The target is a DUF2249 domain-containing protein from Actinomycetes.

Target sequence: MTLYDPHAAADTDEFDVRKIPKSQRHPMIFARFDELAAGESFVLVNSHDPIHLREEFARDRPGTYDWRYLQGSTSDRLWRIRIVRITEP

Starting minibinder: SRRIRRLRRLIALLIDDTEDVIDEGPDLDPRLVRLVRRFLRFLRRLNRRASESVREEMIRALVGLQNLLQAGRYGAAAAHIRASARRLRARQ

The predicted pose of the binder on its target:
Amino acid sequence: MTLYDPHAAADTDEFDVRKIPKSQRHPMIFARFDELAAGESFVLVNSHDPIHLREEFARDRPGTYDWRYLQGSTSDRLWRIRIVRITEP
Amino acid sequence: SRRIRRLRRLIALLIDDTEDVIDEGPDLDPRLVRLVRRFLRFLRRLNRRASESVREEMIRALVGLQNLLQAGRYGAAAAHIRASARRLRARQ
Repeated sequence: MTLYDPHAAADTDEFDVRKIPKSQRHPMIFARFDELAAGESFVLVNSHDPIHLREEFARDRPGTYDWRYLQGSTSDRLWRIRIVRITEP
Repeated sequence: SRRIRRLRRLIALLIDDTEDVIDEGPDLDPRLVRLVRRFLRFLRRLNRRASESVREEMIRALVGLQNLLQAGRYGAAAAHIRASARRLRARQ
């Protein structure tokens, strides 16, 4: 009988981009969003307020998402945002 | 000391965060971008040998700058840089 661990590395809804190279962050974030079904979401974790990413979502994916700040502190270098897909892909 | 090493690392990270903020801004005034980058270069040099109290002032300057840039208060950000650089130079 094979032991099954449903929580091993694969099941977190956090997507931490702080260690991802700068040029890859936005494309990877959009790729993650585009894979979501309606009602699904993930939590973006960043070291600063991703205002320009928010602007890109408004420009390039209008009406498809909800943007919810969960945490935000410049001095702590921790910003957590839940991005929810609200329309069918 | 352990505190100085911690402050040095935090300053380096806050500098990197600030670079990300201006790199992600697609249409920022080039004059502002150059001013920010010059200030960050100055802070990197200062971070090699600054005292603990100077490093604490550097952190306050970086946090303030990032908050102003994120709020879109670019005139205030430029003024903040100029005032911060003046204070930090006077302490060298």

All structures and outcomes here reflect how a prediction model sees the interface, and none was measured in a laboratory.

## Round 1: Asp16Thr and Asn67Val

What happens when the starting binder, the first parent, receives Asp16Thr in helix 1 and Asn67Val in helix 3?

Result: The modelled interface improves, and both mutations are kept. Binder Asp16 only grazes target Lys22, and threonine makes no lasting contact. Binder Asn67 hydrogen-bonds to target Thr74, which valine merely brushes. These reduced contacts do not explain the gain, and neither mutation can be credited alone.

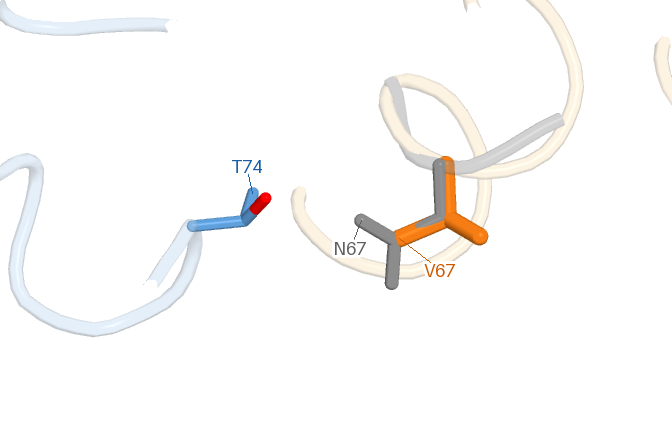
Asn67Val beside target Thr74, with the old side chain in gray, the new one in orange and the target's residue in blue. Only one of the repeated predictions is pictured each time, with dashes for its possible hydrogen bonds; the text counts only contacts that most of the models share.

## Round 2: Gln66Glu

How does Gln66Glu, in the binder's helix 3, compare with the parent?

Result: Predicted affinity is far lower, so Gln66 stays. The glutamine rests against target Thr74, whereas the mutant cannot be placed reliably on the target. Glutamate is nearly the same shape, which suggests that the trouble is its charge, costly to strip of water at a packed site.

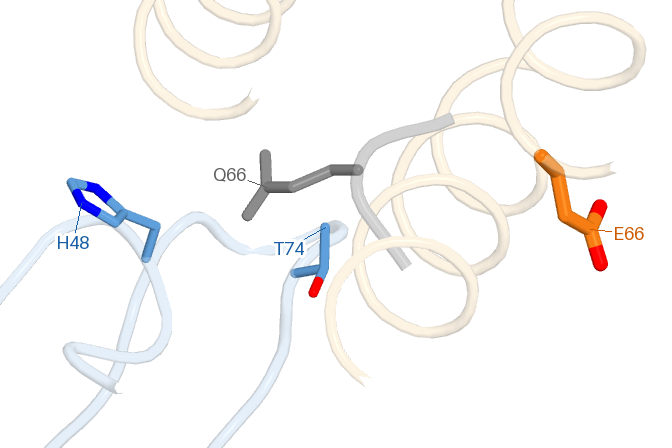
Gln66Glu overlaid on the parent's pose, with target His48 and Thr74.

## Round 3: Glu24Leu

What follows from Glu24Leu, at the end of the binder's helix 1?

Result: A large predicted loss, and the parent is retained. Binder Glu24 hydrogen-bonds to target His48 and lies against both that residue and target His52. With leucine, the binding arrangement becomes uncertain. A hydrocarbon side chain cannot supply the hydrogen bond, which may be part of the cost.

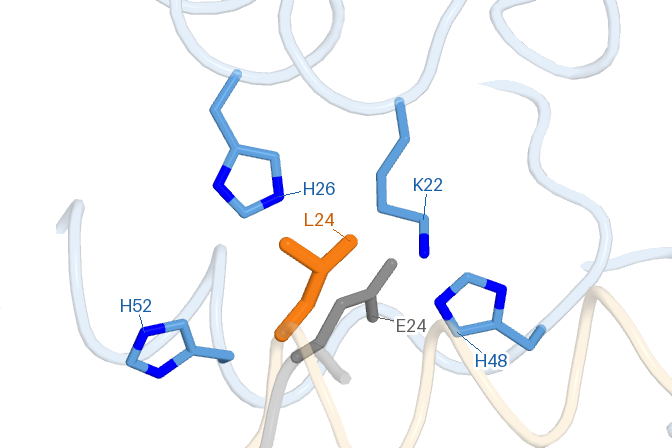
Glu24Leu with target Lys22, His26, His48 and His52.

## Round 4: Asp17Asn

Asp17Asn turns an acid in the binder's helix 1 into its amide. What is the effect?

Result: The mutant is predicted to bind much more weakly and is dropped. Binder Asp17 forms a hydrogen bond with target Ser47 and a salt bridge with target Arg77. No dependable complex emerges with asparagine. Since it preserves size and can still hydrogen-bond, the negative charge is probably what matters.

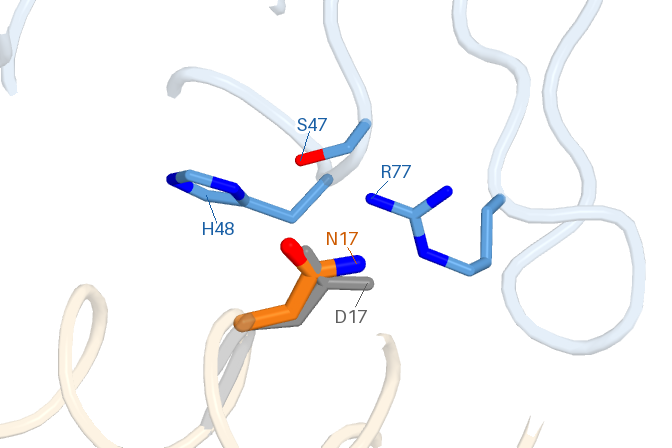
Asp17Asn overlaid on the parent's pose, with target Ser47, His48 and Arg77.

## Round 5: Leu10Lys

How does the binder fare with Leu10Lys in helix 1?

Result: Predicted affinity is higher, and Lys10 joins the parent. Leucine leans on target Arg77, while lysine instead hydrogen-bonds to the backbone of target Ser75. A long, flexible side chain ending in an amine is well suited to reaching a backbone carbonyl, a plausible source of the gain.

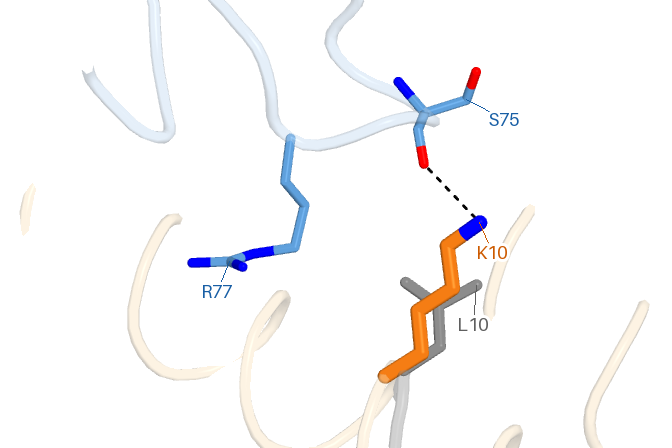
Leu10Lys with target Ser75 and Arg77.

## Round 6: Leu13Arg and Asp17Met

What do Leu13Arg and Asp17Met do together in the binder's helix 1?

Result: The modelled interface deteriorates sharply, and neither is kept. In the parent, both positions engage target Arg77, Leu13 by packing and Asp17 by a salt bridge. The mutant's placement is too uncertain to read contacts from. Removing an acid and adding a positive charge near an arginine could both hurt, but their shares cannot be separated.

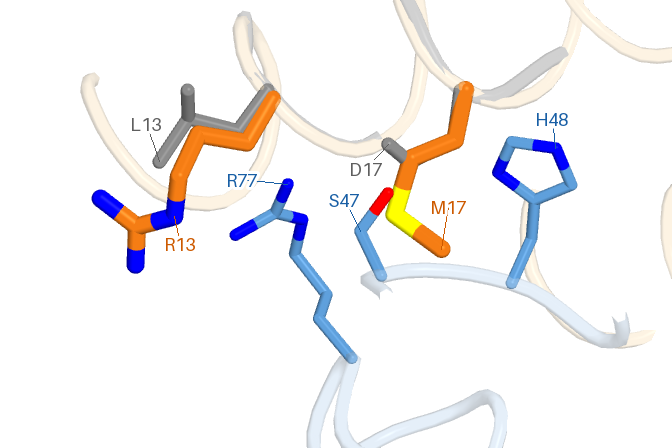
Leu13Arg and Asp17Met overlaid on the parent's pose, with target Ser47, His48 and Arg77.

## Round 7: Gly25Asp

What comes of Gly25Asp, in the loop after the binder's helix 1?

Result: The binder is predicted to bind more tightly, and Asp25 is carried forward. Glycine hardly reaches target His52, but aspartate settles against it. Next door, binder Glu24 recovers the packing against target His48 seen in the starting design. Either the added contact or a less flexible loop could be responsible.

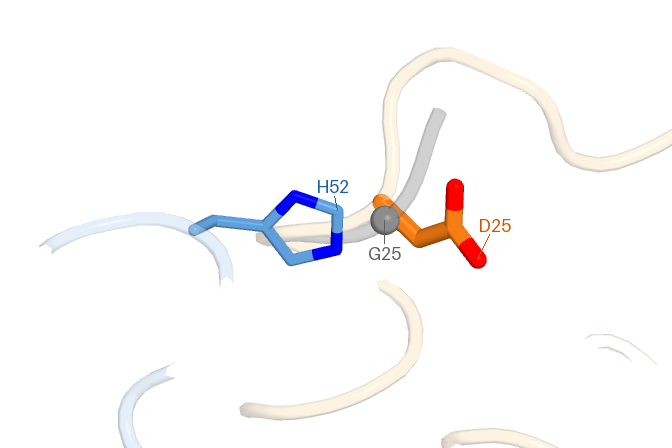
Gly25Asp beside target His52.

## Round 8: Glu24Asp

Glu24Asp shortens an acid in the binder's helix 1 by one carbon. How does the design respond?

Result: Predicted affinity falls steeply, so Glu24 remains. Aspartate keeps the hydrogen bond to target His48 and the contact with target His52, but no longer packs against His48. It adds a salt bridge to target Lys22, which also gains a backbone hydrogen bond with binder Asp20. These contacts do not readily explain so large a loss, though together with Glu24Leu it suggests that both reach and polarity matter.

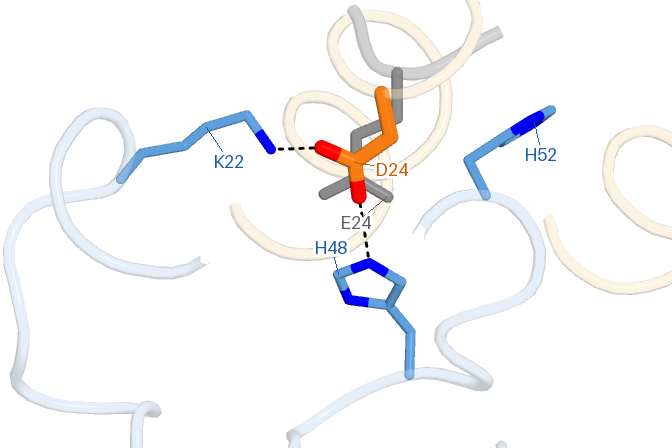
Glu24Asp with target Lys22, His48 and His52.

## Round 9: Asp25Ala

What happens with Asp25Ala in the binder's loop?

Result: Predicted affinity is essentially unchanged, and the parent keeps Asp25. Alanine gives up the packing against target His52 and finds no stable partner. That contact therefore seems dispensable, and the gain in round 7 may owe more to replacing a flexible glycine.

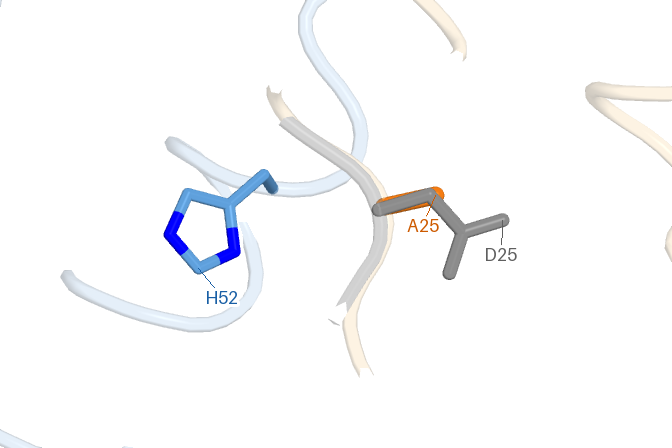
Asp25Ala beside target His52.

## Round 10: Leu14Phe

How does Leu14Phe, which puts a ring on the binder's helix 1, affect the interface?

Result: There is no clear predicted gain or loss, and Leu14 stays. Leucine contacts target Arg77, and phenylalanine extends this packing to target Ser75. However, binder Lys10 loses its hydrogen bond to that serine, and binder Glu24 its packing against target His52. The changes may roughly cancel.

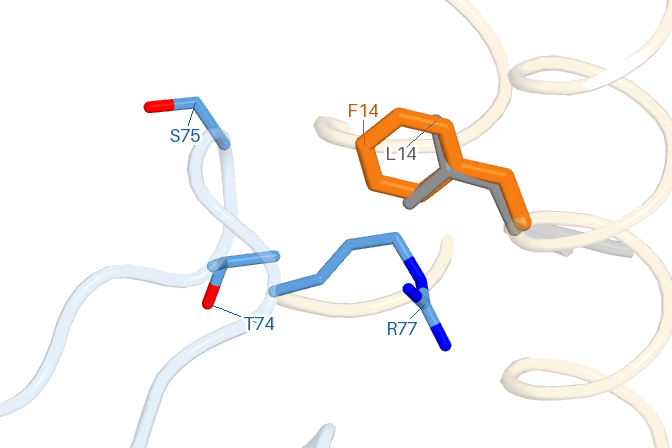
Leu14Phe with target Thr74, Ser75 and Arg77.

## Round 11: Asp17Glu and Val63Arg

What is the effect of pairing Asp17Glu in the binder's helix 1 with Val63Arg in helix 3?

Result: The pair brings a large predicted loss and is discarded. In the parent, Asp17 bonds to target Ser47 and Arg77, while Val63 sits against target Thr74 and Ser75. The mutant has no well-defined position on the target. A longer acid might overshoot its partners, or arginine might crowd the valine's site, but neither is tested alone.

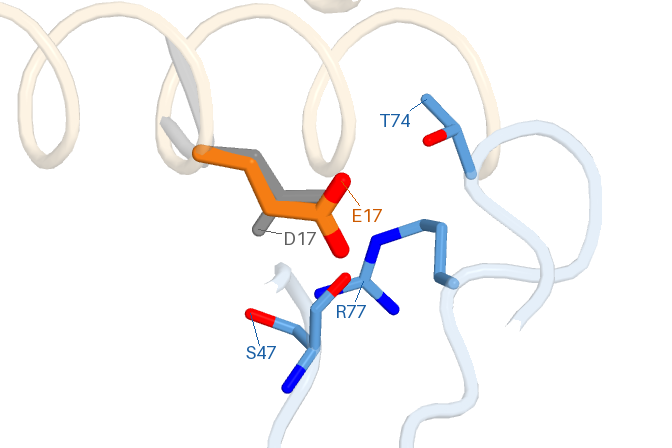
Asp17Glu overlaid on the parent's pose, with target Ser47, Thr74 and Arg77.

## Round 12: Gln66Met

What follows from Gln66Met in the binder's helix 3?

Result: A predicted gain, and Met66 enters the parent. Like glutamine, methionine lies against target Thr74, while elsewhere binder Asp20 stops packing against target His48. The contacts alone do not account for the gain. Still, methionine outperforms glutamine and glutamate does far worse, suggesting that this site favors a nonpolar neighbor, perhaps for the threonine's methyl group.

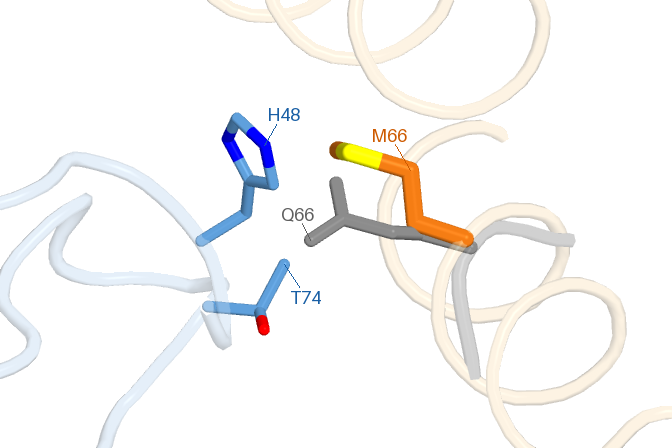
Gln66Met with target His48 and Thr74.

## Round 13: Leu14Phe with Met66

How does Leu14Phe in helix 1 fare now that the binder carries Met66?

Result: This time the modelled interface deteriorates, and Leu14 is retained. Phenylalanine again touches target Ser75 as well as Arg77, and binder Lys10 again loses its bond to the serine's backbone. The ring may compete with the lysine, although that does not explain why the same mutation is neutral in the earlier parent.

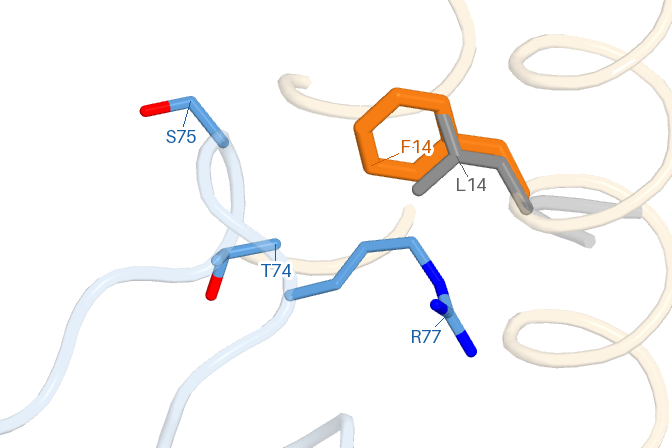
Leu14Phe near target Thr74, Ser75 and Arg77.

## Round 14: Leu14Asp

Leu14Asp places an acid on the binder's helix 1 near target Arg77. What does it do?

Result: The mutant is predicted to bind more weakly and is set aside. Aspartate forms no salt bridge and only skims the arginine that leucine packs against. Packing against target Thr74 also shifts from binder Val63 to Val67. Leucine's medium-sized nonpolar side chain probably fits the arginine's surface better than a short acid does.

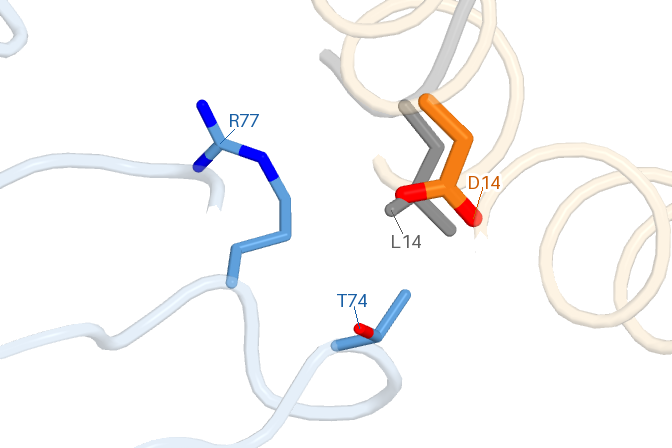
Leu14Asp with target Thr74 and Arg77.

## Round 15: Leu14Met and Gln70Phe

What happens when the binder takes Leu14Met in helix 1 and Gln70Phe in helix 3?

Result: Predicted affinity is much lower, and the parent stands. Binder Leu14 contacts target Arg77, while binder Gln70 hydrogen-bonds to the backbone of target Asp49 and rests on target Ile51. The mutant yields no trustworthy arrangement. Phenylalanine cannot make glutamine's hydrogen bond, a possible cause, but the methionine may contribute too.

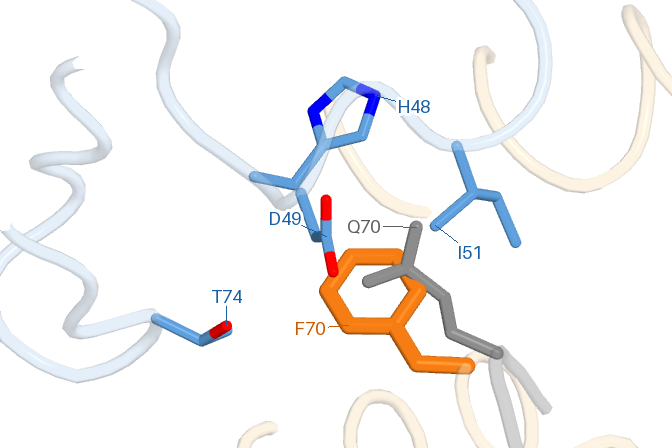
Gln70Phe overlaid on the parent's pose, with target His48, Asp49, Ile51 and Thr74.

## Round 16: Lys10Phe

How does Lys10Phe in the binder's helix 1 compare with the parent?

Result: It is a predicted loss, so Lys10 stays. Phenylalanine trades the hydrogen bond to the backbone of target Ser75 for packing against target Arg77, the contact the original leucine makes. This supports the idea that a polar contact is worth more here than hydrophobic bulk.

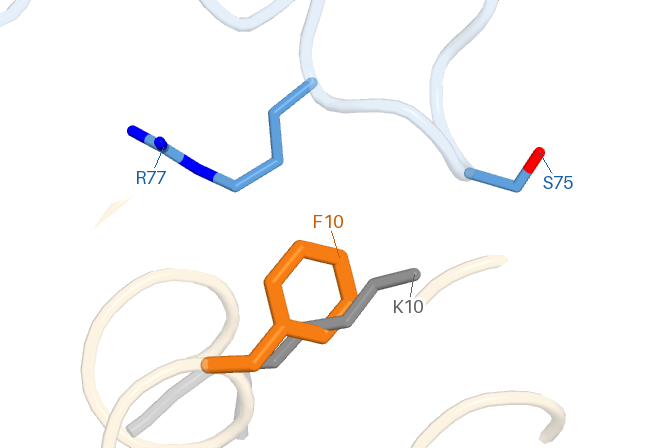
Lys10Phe with target Ser75 and Arg77.

## Round 17: Lys10Arg

Lys10Arg exchanges one positive side chain for another in the binder's helix 1. What is the effect?

Result: Predicted affinity is lower, and the parent keeps lysine. Arginine preserves the bond to the backbone of target Ser75 and adds one to its side chain, so the contacts do not explain the loss. Its bulkier tip may simply fit less comfortably.

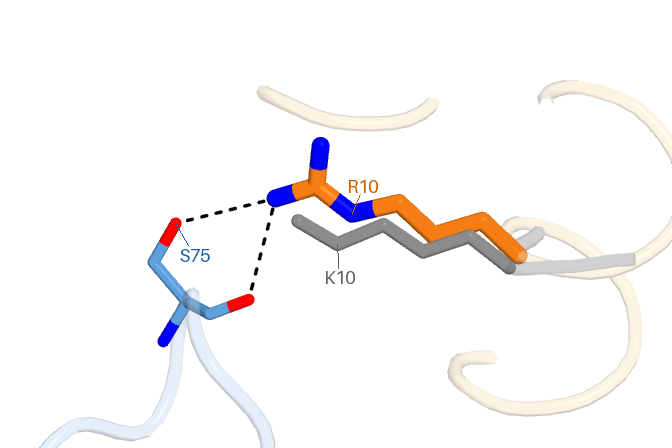
Lys10Arg beside target Ser75.

## What the target wants

The best design comes from round 12. It carries Leu10Lys, Asp16Thr, Gly25Asp, Gln66Met and Asn67Val, has a confidently modelled interface, and is predicted to bind far more tightly than the starting binder.

Final sequence: SRRIRRLRRKIALLITDTEDVIDEDPDLDPRLVRLVRRFLRFLRRLNRRASESVREEMIRALVGLMVLLQAGRYGAAAAHIRASARRLRARQ

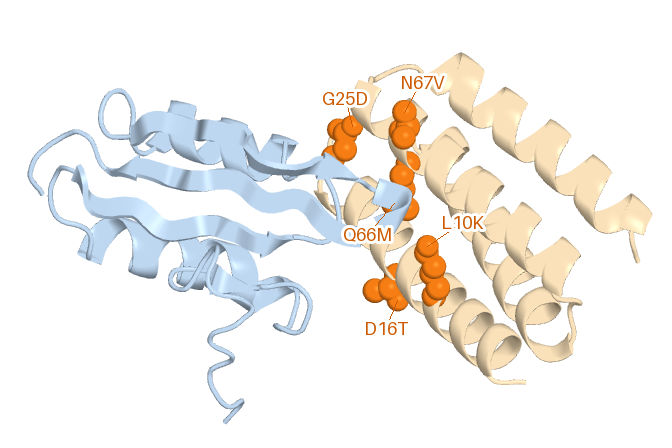
The whole final complex, with the target in pale blue, the binder in pale orange and the side chains that differ from the start as orange spheres.

The predictions favor an acidic face on the binder's helix 1. Asp17 meets target Ser47 and Arg77, Glu24 meets target His48 and His52, and even the conservative Asp17Asn and Glu24Asp are very costly. Binder Asp20 and Asp23 pair with target Lys22, Asp20 also with target Arg25, and binder Val21 rests on target His48, though these binder positions are untested. Earlier in the helix, Leu13 and Leu14 lie against target Arg77, with leucine preferred to an acid at 14 and a ring offering no benefit. At binder position 10, lysine reaches the backbone of target Ser75 and beats leucine, phenylalanine and arginine. At loop position 25, aspartate or alanine appears preferable to glycine.

On the binder's helix 3, the favored design presents nonpolar Val63 and Met66 to target Thr74, and Gln70 to the backbone of target Asp49. The predictions argue against an acid at 66 and, less certainly because they come only in paired mutations, against arginine at 13 or 63 and phenylalanine at 70.